A phenylalanine on a helix of the target, a MEKHLA domain-containing protein from Pseudomonadota, presents an aromatic ring amid prolines, aliphatic side chains and charged groups. The binder facing it is a helical minibinder of 84 residues. All structures and binding outcomes here come from computational prediction, not measurement.

Target: MPSSLPCDAPPCDAVPDERLRLIVDSYRRLTGKELLDEIPDNDEALHHPLWNAPRAIVAHGTEADPVFFYGNRLALELFEMSFEDFTRLPSRFSAEPLERDARARLLERVARQDYVDDYAGVRISGKGKRFMIEAATVWNLIDEAGNHRGQAATFSDWRAL

Starting design: MMEFMKLAIFMSEYKREGAEYMSEEQREQFEELWQRLEELEEKFFSYRRENGGEFNPEEERELERELEELKEEFEEFIEEAAEQ

Each design swaps binder residues in the incumbent, the best design so far, and is compared with it.

## Design 1

The binder takes glutamine in place of both Met1, which lies against the target's Gly126, Lys127 and Gly128, and Arg49, which rests on its Leu98. Once these swaps are adopted, the binder is predicted to bind about as before, so the starting design stays. Gln1 keeps the same partners and adds Ile124, while Gln49 only grazes Leu98. Neither original side chain seems essential.

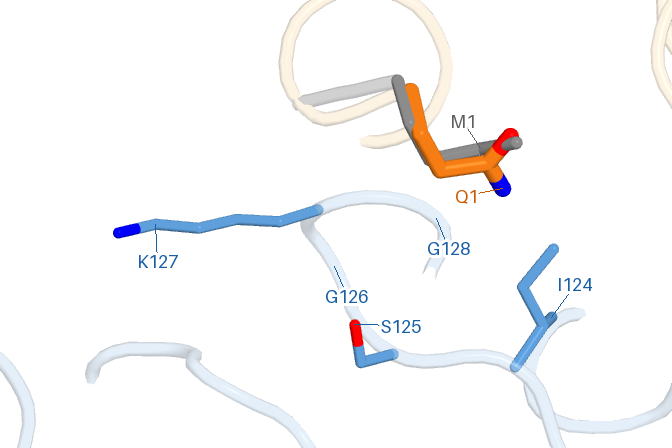
Glutamine in place of Met1 near target residues Ile124 to Gly128, with the old side chain gray, the new one orange and the target's residues blue. Throughout, dashed lines are the polar contacts of just the one model drawn; the text follows the consensus of the predictions, so the two can differ.

## Design 2

Helix 2 receives phenylalanine in place of Trp34, which packs against the target's Phe93. The predicted call: better, making this the incumbent. Phe34 preserves the aromatic contact, so the larger indole may be more than this spot needs. The contacts offer no clearer explanation.

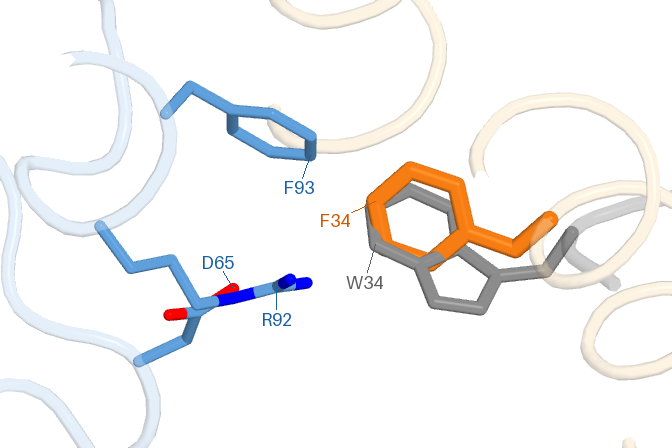
Phenylalanine in place of Trp34, with the target's Asp65, Arg92 and Phe93.

## Design 3

This design has leucine in place of Phe4, tyrosine in place of Arg48 and asparagine in place of Glu54. Phe4 sits against the target's Phe93, Arg48 brushes Gly128, and Glu54 has no stable partner. If these swaps go ahead, the incumbent is expected to remain the better binder, and it is kept. Tyr48 reaches Ile124 and Gly128, but Leu4 loses Phe93, and the binder's Lys6 loses its salt bridge to the target's Asp85. A loosened helix 1 is a plausible cause, though no swap is isolated.

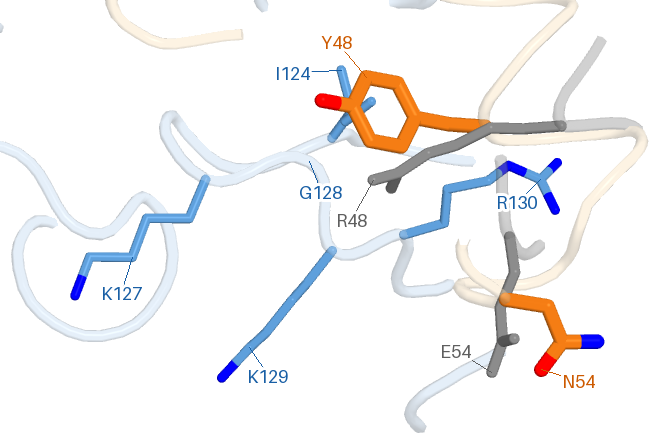
Tyrosine in place of Arg48 and asparagine in place of Glu54, with the target's Ile124, Gly128 and Arg130.

## Design 4

The swap is tyrosine in place of Phe34, whose ring meets the target's Phe93. With it adopted, modelled binding is much as before, and Phe34 stays. Tyr34 trades that packing for a hydrogen bond to Arg92, and the changes may cancel.

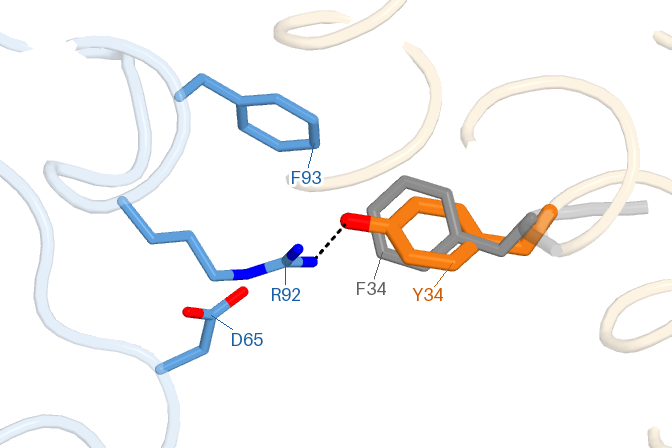
Tyrosine in place of Phe34, with the target's Asp65, Arg92 and Phe93.

## Design 5

Aspartate in place of Glu13 comes with glutamate in place of Arg49. Glu13 packs and pairs with the target's Arg88, while Arg49 pairs with Glu96 and touches Leu98. The computed call: better, and both swaps are carried forward. Asp13 holds the salt bridge with a shorter side chain, which may cost less flexibility. Glu49 pairs with Arg130 but lies near the like-charged Glu96. Their separate contributions are unknown.

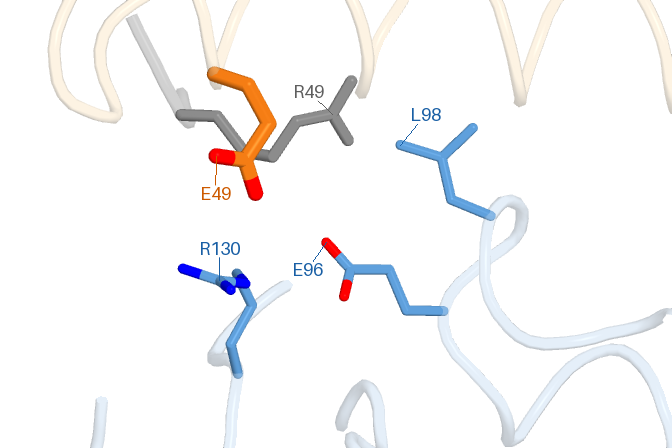
Glutamate in place of Arg49, with the target's Glu96, Leu98 and Arg130.

## Design 6

Helix 2 takes tyrosine in place of Glu41, which touches the target's Pro97 and forms a salt bridge with Arg100. If this goes ahead, the incumbent is predicted to be by far the better binder, so Glu41 stays. Tyr41 packs on Phe93 and Pro97 and hydrogen-bonds to the backbone of Phe93 and Ala95. In this setting, those gains apparently fail to repay the lost salt bridge and rearranged N-terminal contacts.

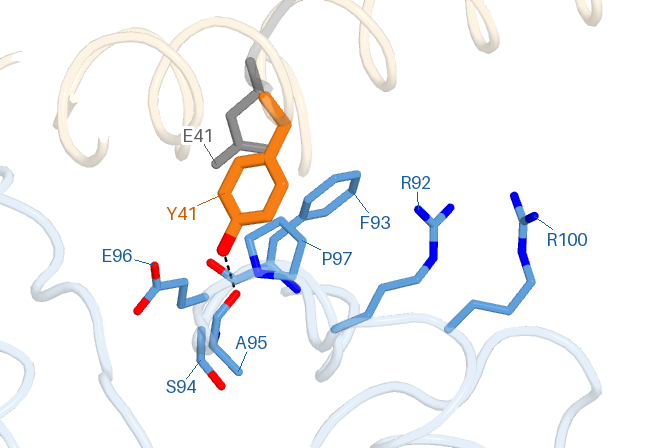
Tyrosine in place of Glu41, with the target's Phe93, Ala95, Pro97 and Arg100.

## Design 7

The swaps are phenylalanine in place of Ser12, which sits against the target's Pro90, and glutamine in place of Glu38, which pairs with Arg92 and touches Phe93. Once they are adopted, the binder is predicted to bind far more loosely, and both are dropped. Phe12 reaches Asp65 and Val67 as well as Pro90, but neutral Gln38 scarcely meets Arg92. Crowding at position 12, the missing salt bridge, or both could be responsible.

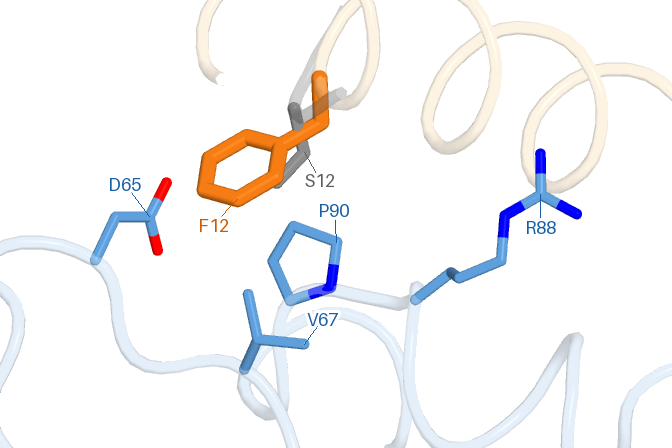
Phenylalanine in place of Ser12, with the target's Asp65, Val67, Arg88 and Pro90.

## Design 8

Aspartate in place of Glu41 accompanies tyrosine in place of Phe45. Both original residues touch the target's Pro97, with Glu41 also pairing with Arg100 and Phe45 packing on Ile124. The predicted call: worse, leaving the incumbent unchanged. Asp41 keeps the salt bridge but loses Pro97, and Tyr45 leaves Ile124 for Glu96 and Leu98. The binder's Met2 also loses its backbone hydrogen bond to the target's Gly126. Poorer nonpolar packing may contribute.

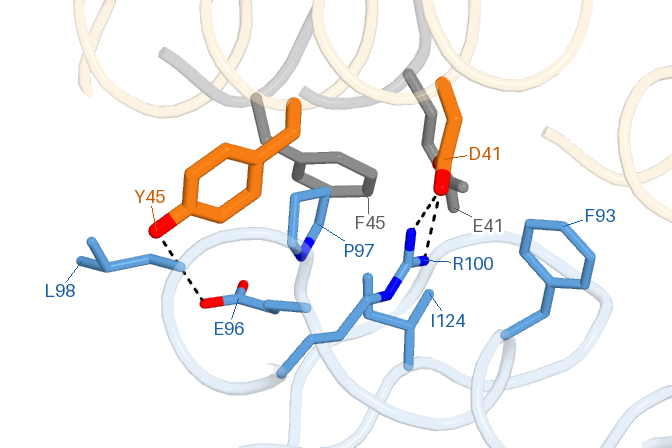
Tyrosine in place of Phe45 and aspartate in place of Glu41, with the target's Pro97, Leu98, Arg100 and Ile124.

## Design 9

Helix 2 receives proline in place of Glu24 and tyrosine in place of both Glu41 and Arg48. Glu24 makes no lasting target contact, Glu41 engages Pro97 and Arg100, and Arg48 hydrogen-bonds to the Gly128 backbone. If these swaps go ahead, the incumbent is expected to be outperformed, so all are kept.

Tyr41 packs on the target's Phe93, Pro97 and Ile124 and hydrogen-bonds to the Ala95 backbone, while Tyr48 covers Ile124 and Gly128. Each tyrosine has appeared in a losing design, so they may work jointly to bury Ile124. Pro24 remains off the interface but could contribute by stiffening the binder.

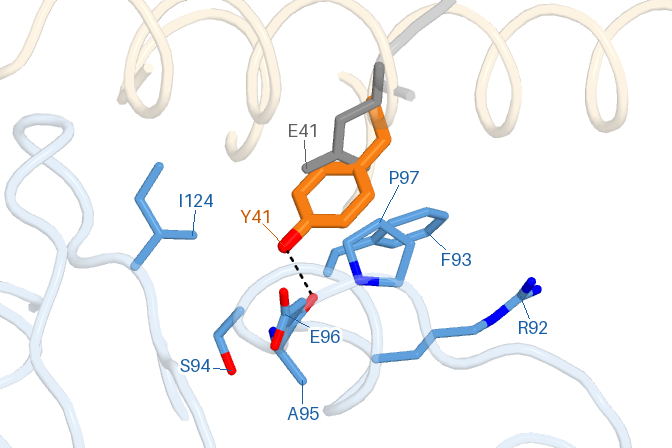
Tyrosine in place of Glu41, with the target's Phe93, Ala95, Pro97 and Ile124.

## Design 10

This design has asparagine in place of Asp13, now only grazing the target's Arg88, and arginine in place of Glu49, which rests on Arg130 near Glu96. With these adopted, predicted binding is about the same, and the incumbent stands. Asn13 still grazes Arg88, and Arg49 still rests on Arg130. Charge at these positions seems to matter little here.

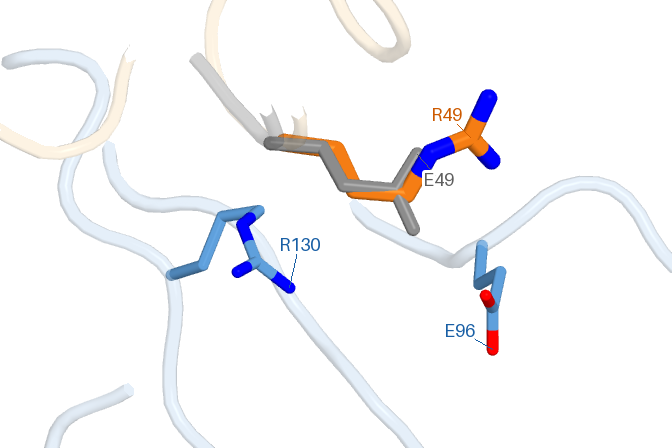
Arginine in place of Glu49, with the target's Glu96 and Arg130.

## Design 11

Tyrosine in place of Phe34, which packs on the target's Phe93, is combined with aspartate in place of Glu73, away from the interface on helix 3. The computed call: better, giving a new incumbent. Unlike in design 4, Tyr34 retains Phe93 and hydrogen-bonds to Asp65. Satisfying both ring and hydroxyl may help, although an indirect effect of Asp73 cannot be excluded.

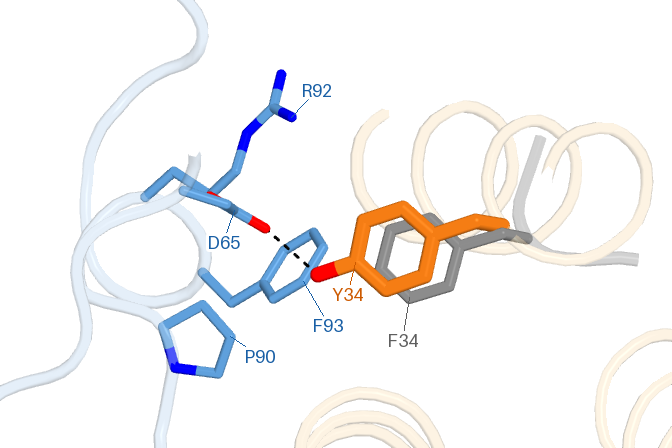
Tyrosine in place of Phe34, with the target's Asp65, Pro90, Arg92 and Phe93.

## Design 12

The binder takes tyrosine in place of Asn51 and alanine in place of Glu72, neither original residue having a steady target contact. If these go ahead, the incumbent is predicted to be roughly matched, so it stays. The new side chains also make no stable contact, which probably explains the indifference.

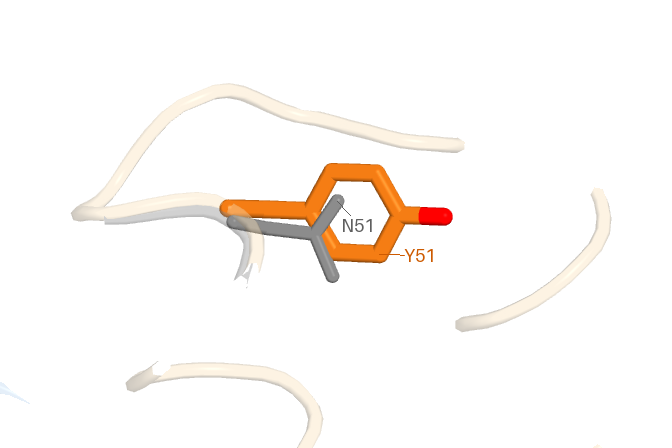
Tyrosine in place of Asn51, with no target residue close enough to draw.

## Design 13

The swaps are lysine in place of Arg16, valine in place of Tyr34 and alanine in place of Glu42. The original residues contact, respectively, the target's Val67, its Asp65 and Phe93, and its Pro97. Once the swaps are adopted, modelled binding is about as before, and the incumbent is retained. Lys16 and Ala42 only skim their partners, and Val34 merely brushes Arg92. New packing of the binder's Met2 on the target's Met81 and Asp85 may compensate, or the lost contacts may be dispensable.

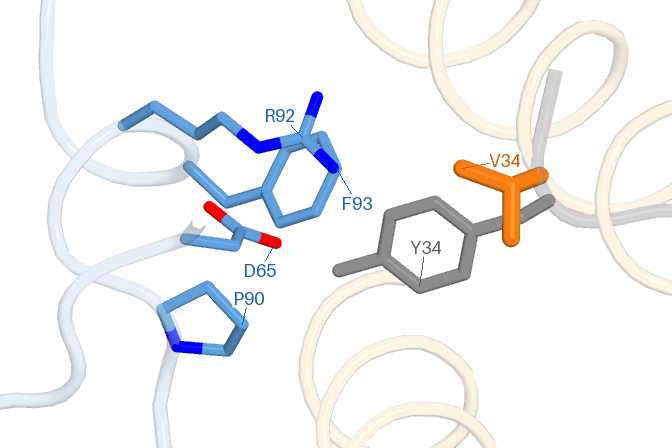
Valine in place of Tyr34, with the target's Asp65, Pro90, Arg92 and Phe93.

## Design 14

Glutamate in place of Asp13, which pairs with the target's Arg88, comes with arginine in place of Tyr48, which covers Ile124 and Gly128. The predicted call: worse, so neither is kept. Glu13 maintains the salt bridge. Arg48 hydrogen-bonds to the Gly128 backbone and touches Arg130 but leaves Ile124, while the binder's Tyr34 shifts its hydrogen bond from Asp65 to Arg92. Uncovering Ile124 is a plausible cost, though the longer Glu13 may also matter.

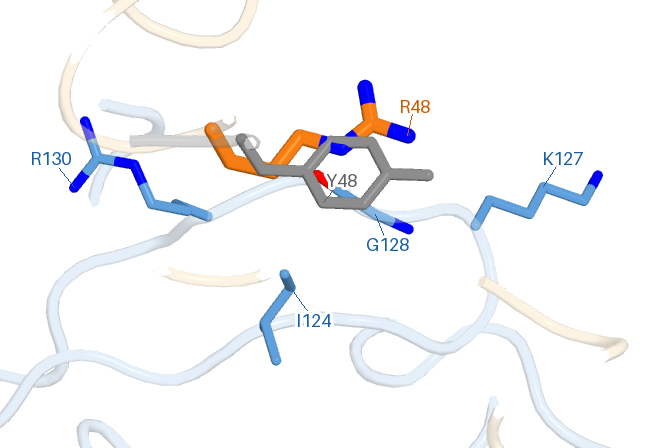
Arginine in place of Tyr48, with the target's Ile124, Lys127, Gly128 and Arg130.

## Design 15

Helix 2 takes glutamate in place of Gln29, which has no stable target partner. If this goes ahead, the incumbent is expected to be about equalled, and it stays. Glu29 likewise makes no steady contact, so its charge presumably has little to act on.

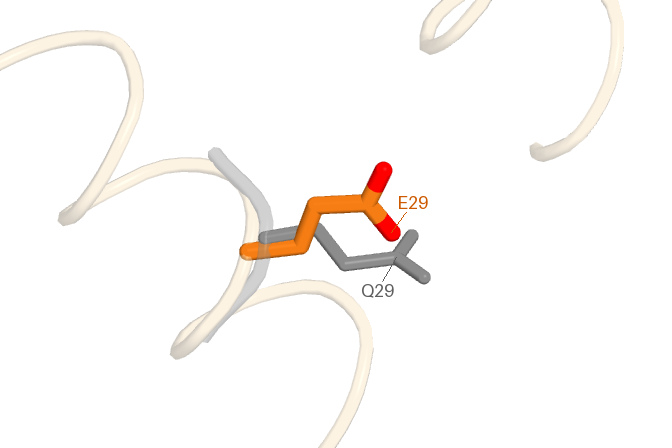
Glutamate in place of Gln29, with no target residue near enough to show.

## What the predictions favor

Design 11 is the best overall, with a confidently modelled interface and far better predicted binding than the start. It carries Asp13, Pro24, Tyr34, Tyr41, Tyr48, Glu49 and Asp73.

Its sequence: MMEFMKLAIFMSDYKREGAEYMSPEQREQFEELYQRLEELYEKFFSYYEENGGEFNPEEERELERELEELKEDFEEFIEEAAEQ

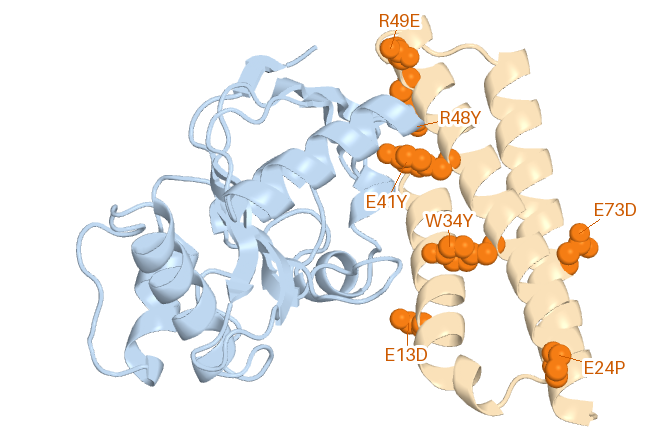
The final complex, with the target pale blue, the binder pale orange and side chains that differ from the start as orange spheres.

The predictions favor nonpolar enclosure of the target's Phe93, here by the binder's Phe4, Ala8, Tyr34, Leu37 and Tyr41. They also favor aromatic rings at binder positions 41, 45 and 48 over the target's Pro97, Ile124 and Gly128, with Tyr41 succeeding only alongside Tyr48 and Pro24. On helix 1, Met5 and Ile9 cover the target's Leu89, and the Met2 backbone bonds to Gly126.

At the polar rim, the favored arrangement has Glu38 facing the target's Arg92, a short polar residue at binder position 13 near Arg88, and small Ser12 against Pro90. Position 34 does better with phenylalanine than tryptophan and accommodates tyrosine or valine, while position 49 tolerates either charge.

The predictions disfavor introducing Tyr41 alone. They also caution against combinations that remove the Phe4 ring, enlarge Ser12 while neutralizing Glu38, or draw positions 45 or 48 away from the target's Ile124.